# Side-chain choices in a minibinder for the RPGRIP1 C2 domain

The starting design is a 65-residue minibinder modelled against the C2 domain of human X-linked retinitis pigmentosa GTPase regulator-interacting protein 1 (RPGRIP1).

Target: GGRKAQEEEFRSESWEPQNELWIEITKCCGLRSRWLGTQPSPYAVYRFFTFSDHDTAIIPASNNPYFRDQARFPVLVTSDLDHYLRREALSIHVFDDEDLEPGSYLGRARVPLLPLAKNESIKGDF

Starting design: MVDLSGMSREERKRAIVEAAFALRDSKDPDASIIIYDEDDGKAFEFGKKPLEKKDNASVTIKLRR

Computed backbone of the complex, before any changes:
């Protein structure tokens, strides 16, 4: 059964216009492996709203990965989305694929989402 | 606490990712999770460290109507 999909599809078809949120992670800079003399192989992961995790590609051996990762998220403008955008930040967590221990965590970027609730795009370094 | 003992490469990778999300960057900036690997007797504290300081991730988000 597609019980969940049927309910969402039914509601979505009753509501237009549909909106789309595009998230691009262009690059990261200054990443450092915890091992001296070694470059990490970074990838990033984020969760937006109610969607499943999104992983970027892994960039082999780079302190300054150029992901150019783009993902599109179809959304309906609802009070839930509005509250989410006004109250939350997108956390982008970056990991070193060469490291299978907890030290593989390279850090996070936090992108406040409030401008989207005001119908403004976001572009910057975080 | 997260226990990595006996996990495959992909399982360990995903467990670490889940630990990062469990910390929730919007709640407690000092929160941490201890990750344990019984096979090696290792314990590591996984915290909510921002990417280095200056402009580490270039991000664009557009909302289209």

The binder's first helix lies across a target face bearing V45, H93 and F95, while its first and second strands meet the target around P102. Its third strand pairs with target strands on either side, along E20 to K27 and I122 to F126. All structures here are computed, and all outcomes come from assessing their interfaces rather than from experiment.

Each candidate is compared with its parent, the best design so far.

## 1. A20E

Problem: What does A20E do in the binder's first helix?

Solution: Predicted affinity falls. Alanine rests against target H93 and F95. The candidate cannot be placed reliably, so it is only an inference that a negative charge suits this aromatic patch poorly. The starting design remains the parent.

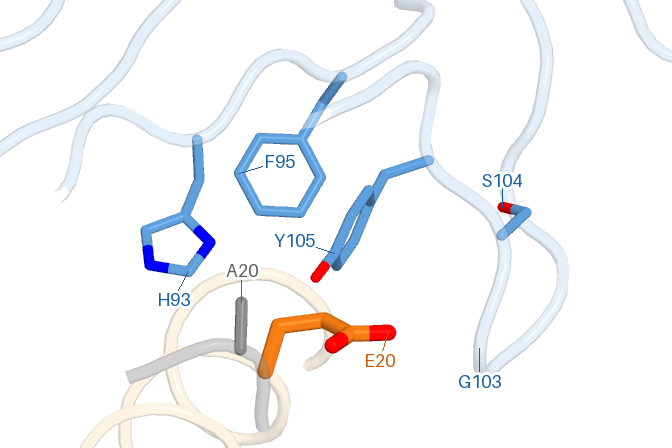
A20E beside target H93, F95 and Y105, with the old side chain gray, the new one orange and target residues blue. The close-ups each come from a single predicted structure, whose polar contacts are dashed; only those that persist from model to model count as bonds in the text.

## 2. V59H

Problem: How does the binder's third strand respond to V59H?

Solution: Predicted affinity barely changes, and valine stays. Valine contacts target I92, V111 and F126 and has a backbone hydrogen bond to G124. With histidine the binder shifts: the ring meets target C28 and A109, and the backbone pairs with F126. Binder K53 gains contact with target F126 while binder R14 loses its salt bridges, so gains and losses may cancel.

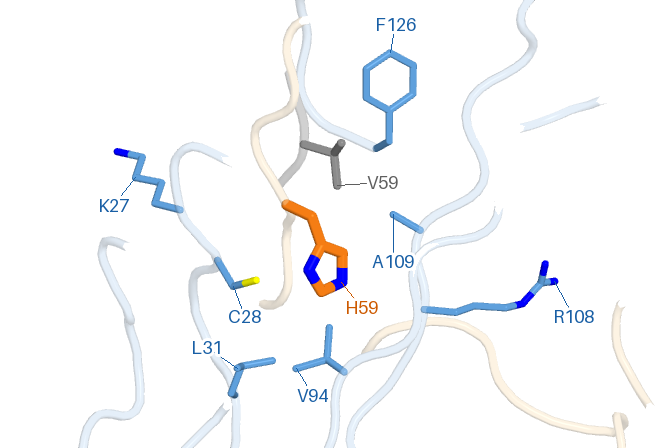
V59H near target C28, A109 and F126, with the parent overlaid on the new pose.

## 3. R9H

Problem: R9H shortens a side chain early in the first helix. What follows?

Solution: Affinity is expected to stay about level, so the mutation is set aside. Arginine forms a salt bridge and hydrogen bond with target D97 and leans on L100. No dependable model shows whether histidine replaces these contacts.

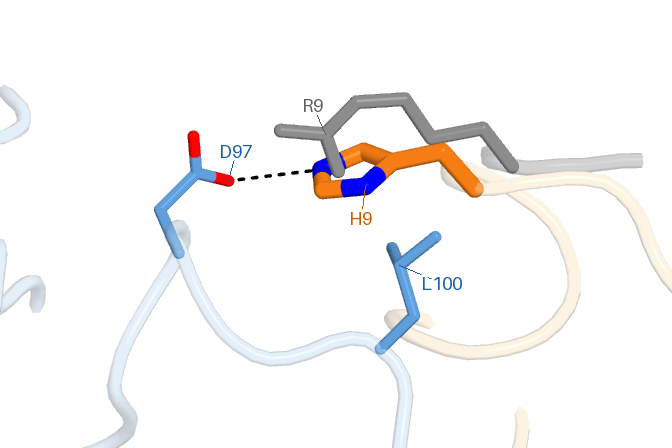
R9H with target D97 and L100.

## 4. D25G

Problem: Does D25G, which removes a side chain from the first helix, matter?

Solution: Predicted affinity is essentially unchanged. The aspartate has no consistent target partner, which may explain the tolerance, although the candidate's placement is uncertain. The parent stands.

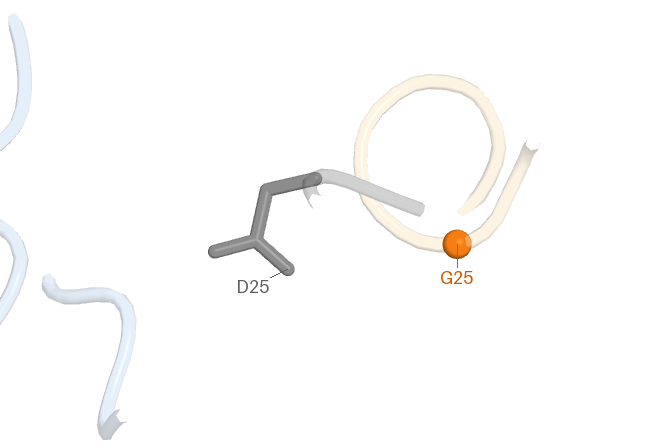
D25G with the parent overlaid on the new pose and no target residue close enough to draw.

## 5. R14Y

Problem: What happens when R14Y trades a charge for an aromatic ring in the first helix?

Solution: The mutation is expected to reduce affinity slightly and is dropped. Arginine forms salt bridges with target D53 and D55. Where tyrosine sits is unresolved, but a neutral ring presumably complements this acidic loop less well.

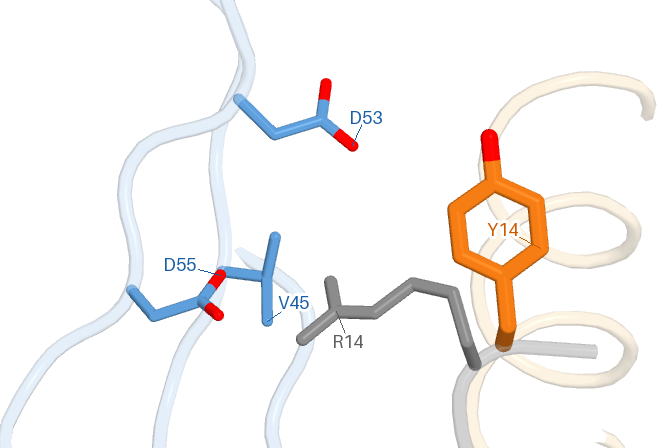
R14Y near target V45, D53 and D55.

## 6. R12D

Problem: R12D reverses a charge on the first helix. Which way does the prediction go?

Solution: Predicted affinity falls, so arginine stays. It donates a hydrogen bond to the backbone of target L100, which an aspartate side chain cannot do. Repulsion from nearby target E101 might contribute, but no trustworthy structure of the candidate confirms this.

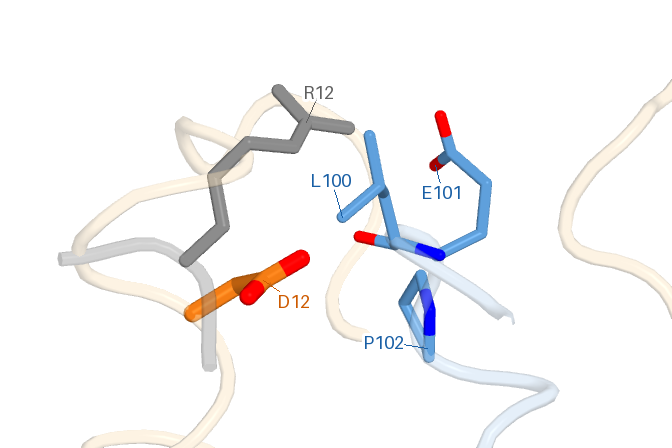
R12D beside target L100, E101 and P102.

## 7. I16A

Problem: What comes of trimming the first helix's isoleucine with I16A?

Solution: Little change in affinity is predicted, and the parent is retained. Isoleucine touches target F95, E101 and P102, so these contacts do not explain why a methyl group does about as well. The candidate's binding geometry is uncertain.

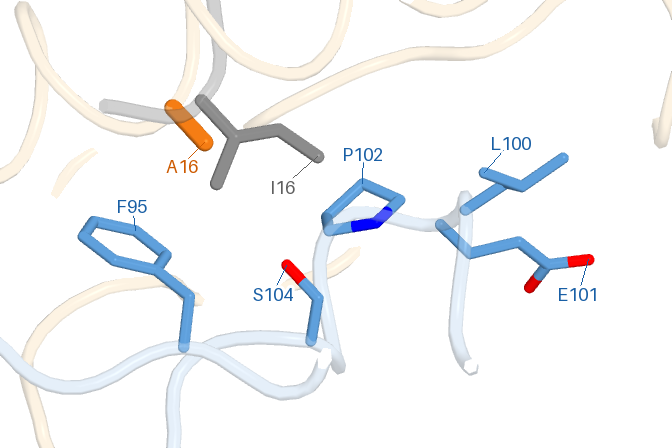
I16A among target F95, E101 and P102.

## 8. K13H

Problem: How does K13H, also in the first helix, compare with the parent?

Solution: Computed affinity holds roughly steady, and lysine stays. It lies against target Y43 and pairs with the charge of D97. A mostly neutral histidine is unlikely to keep that salt bridge, and without a reliable model the result is unexplained.

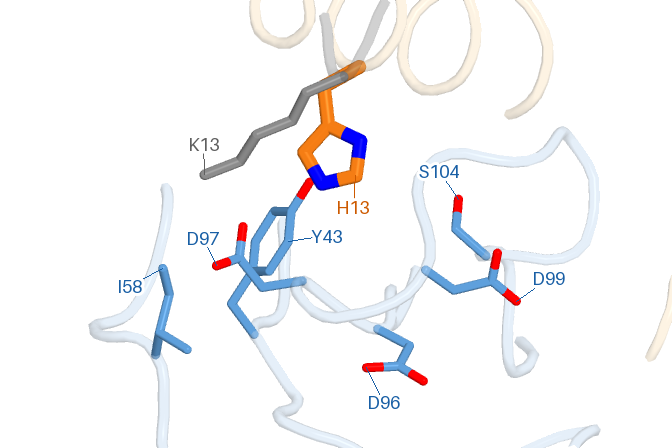
K13H near target Y43, D96 and D97.

## 9. A20H

Problem: What if the first helix takes a ring at position 20, through A20H?

Solution: Predicted affinity is about the same, so alanine remains. Where alanine meets target H93 and F95, histidine meets F95 and Y105 and hydrogen-bonds to the P102 backbone. Binder I16, however, loses touch with target F95 and E101. That a ring fits suggests that glutamate's difficulty is charge more than size.

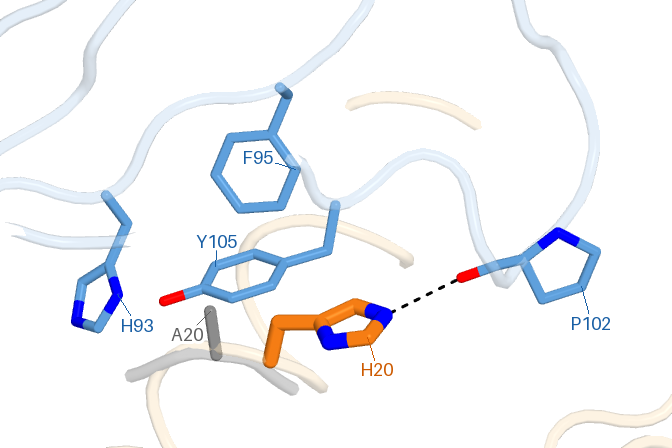
A20H with target H93, F95, P102 and Y105.

## 10. D55A

Problem: D55A alters the binder loop leading into the third strand. What is the effect?

Solution: Predicted affinity rises sharply, and this candidate becomes the parent. Aspartate only grazes target D125 and F126. Alanine settles against target R108 and forms backbone hydrogen bonds with C29 and R108. Elsewhere, binder I16 gains contact with target L100, and binder F44 with target E101. Burying a carboxylate is costly, so removing it plausibly lets the loop come close enough for backbone pairing.

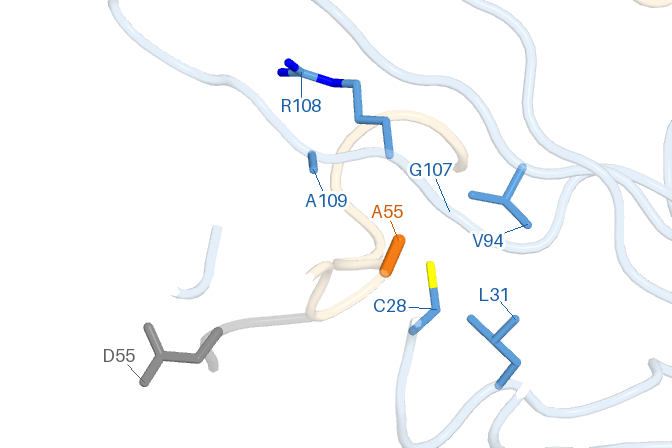
D55A near target L31, V94 and R108, with the parent overlaid on the new pose.

## 11. D37H

Problem: With D55A in place, what does D37H do in the first strand?

Solution: Expected affinity hardly moves, and the mutation is left out. Aspartate sits near the like charge of target E101, whereas histidine only brushes that residue. Any repulsion relieved appears minor.

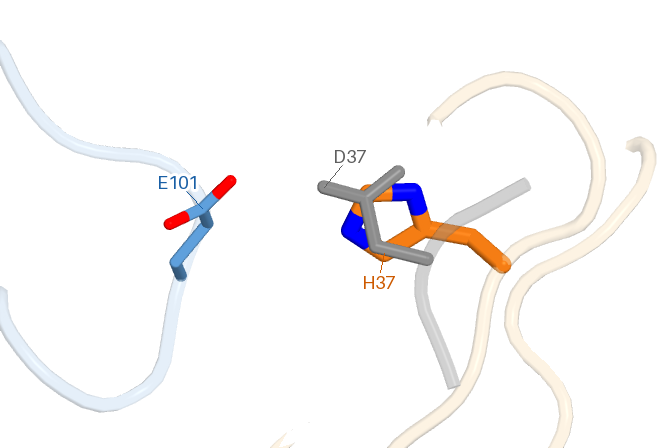
D37H beside target E101.

## 12. S58Y

Problem: How does the third strand fare with the bulkier side chain of S58Y?

Solution: No appreciable change in affinity is predicted, so serine stays. Both residues pair through their backbones with target T26 and K27. Tyrosine gives up serine's hydrogen bond to target D125 and spreads over T26, K27 and K123 to D125. Binder A55 also loses its backbone bond to target C29, perhaps offsetting the extra packing.

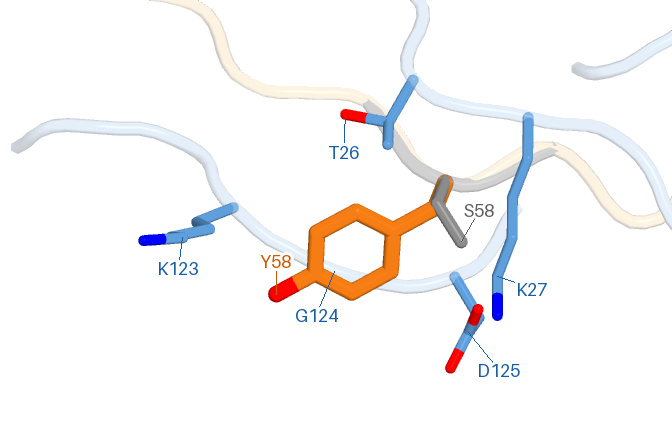
S58Y with target T26, K27, K123, G124 and D125.

## 13. K62R

Problem: K62R swaps one positive side chain for another in the third strand. What results?

Solution: This mutation is expected to reduce affinity and is not kept. Arginine preserves the backbone pairing with target W22 and adds a salt bridge to E24, so local contacts do not explain the decline. The cost may lie farther away, where binder K13 and I16 lose contact with target L100, and I16 also with target E101.

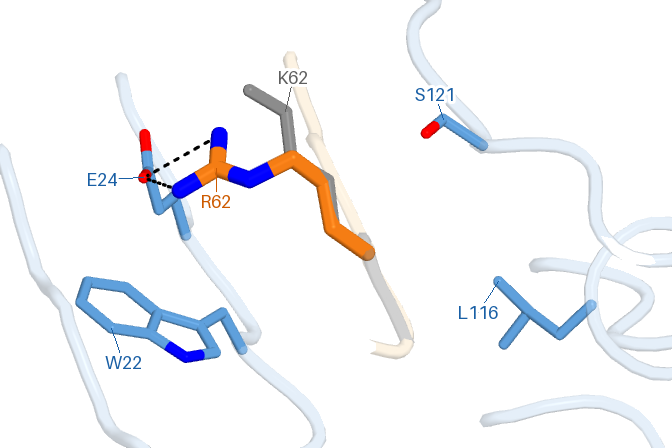
K62R near target W22 and E24.

## 14. R9H

Problem: What does R9H do in the first helix now that the parent carries D55A?

Solution: Here predicted affinity falls, and arginine is retained. Histidine still touches target L100 and hydrogen-bonds to D97, but the salt bridge is gone. Binder K13 and I16 also part from target L100. Since the same mutation is about neutral in the starting design, the value of arginine seems to depend on the rest of the binder.

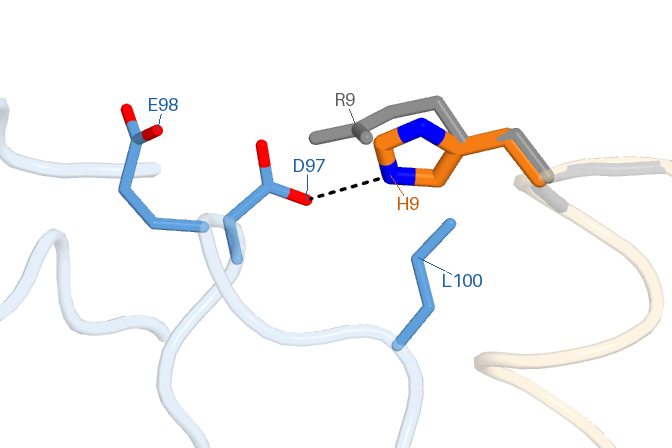
R9H with target D97, E98 and L100.

## 15. R24D

Problem: R24D reverses a charge late in the first helix. How does the candidate compare?

Solution: Predicted affinity rises slightly, and R24D joins D55A in the parent. Arginine hydrogen-bonds to target S91 and rests on H93. Aspartate keeps these contacts, adding a hydrogen bond to target H93 and a salt bridge to R108. An acid probably suits this site better because target R108 and R110 make it positive.

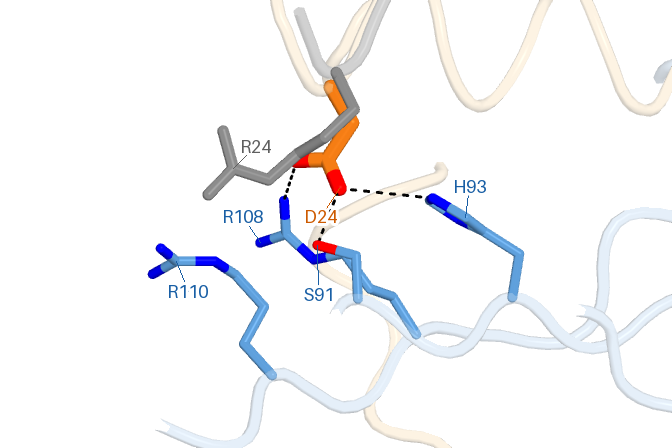
R24D among target S91, H93, R108 and R110.

## 16. A55V

Problem: What happens when A55V puts a branched side chain in the loop before the third strand?

Solution: Modelled affinity stays about level, so alanine is kept. Valine retains the contacts with target R108 and reaches L31, V94, G107 and A109. However, its backbone no longer bonds to target C29, and binder N56 loses contacts there too. The similar showing of alanine and valine fits the idea that shedding aspartate's charge matters most.

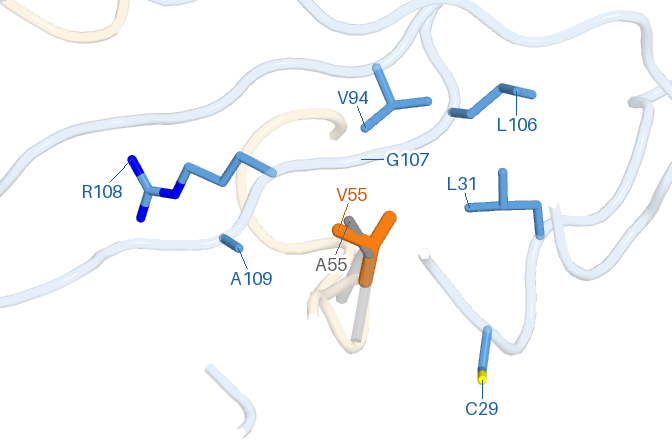
A55V near target C29, L31, V94 and R108.

## 17. F44T

Problem: F44T replaces a ring in the second strand with a small polar side chain. What is predicted?

Solution: The mutation is expected to enhance affinity slightly and is carried forward. Phenylalanine covers target P102 and G103, while threonine touches only P102. Binder R12 gains packing against target L100, hinting at a small adjustment around this loop, but the contacts give no clear explanation.

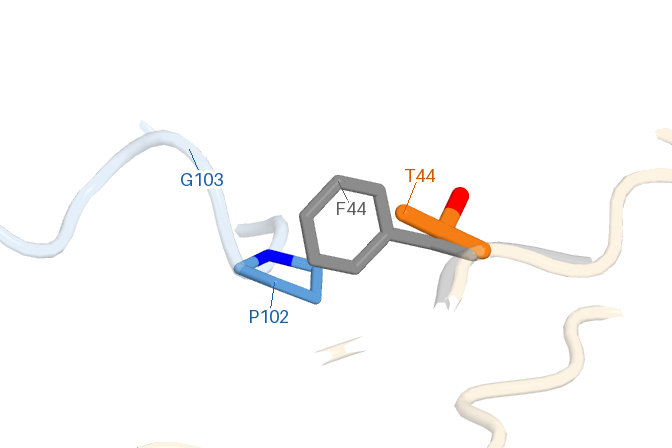
F44T beside target P102 and G103.

## What the predictions favor

The best design overall combines R24D, F44T and D55A. Its predicted affinity is far above that of the starting design, with D55A giving the largest step.

Final design: MVDLSGMSREERKRAIVEAAFALDDSKDPDASIIIYDEDDGKATEFGKKPLEKKANASVTIKLRR

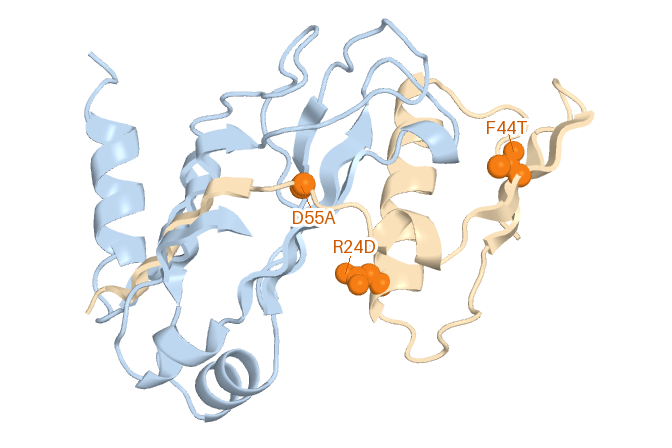
The final complex, with the target pale blue, the binder pale orange and the side chains changed by R24D, F44T and D55A as orange spheres.

The modelled interface rests on a paired strand and a helix. Binder A57 to R64 supply backbone hydrogen bonds, with V59, I61 and L63 facing hydrophobic target residues. Just before this strand, the predictions favor a small, nonpolar residue at binder position 55, either alanine or valine, whose backbone can pair with target R108.

On the helix, binder V17, A20 and F21 cover the target patch around V45, H93 and F95. Around them, the predictions favor arginine at binder position 9 for target D97, at 12 near target L100 and at 14 for target D53 and D55. They mildly prefer aspartate at binder position 24, facing target R108 and R110, and threonine at 44, against target P102.

The predictions argue against acidic residues at binder positions 12, 20 and 55, and against arginine at 62. Extra bulk at 20, 55 or 58 brings no clear predicted benefit, and in each case the new contacts come with losses elsewhere in the interface.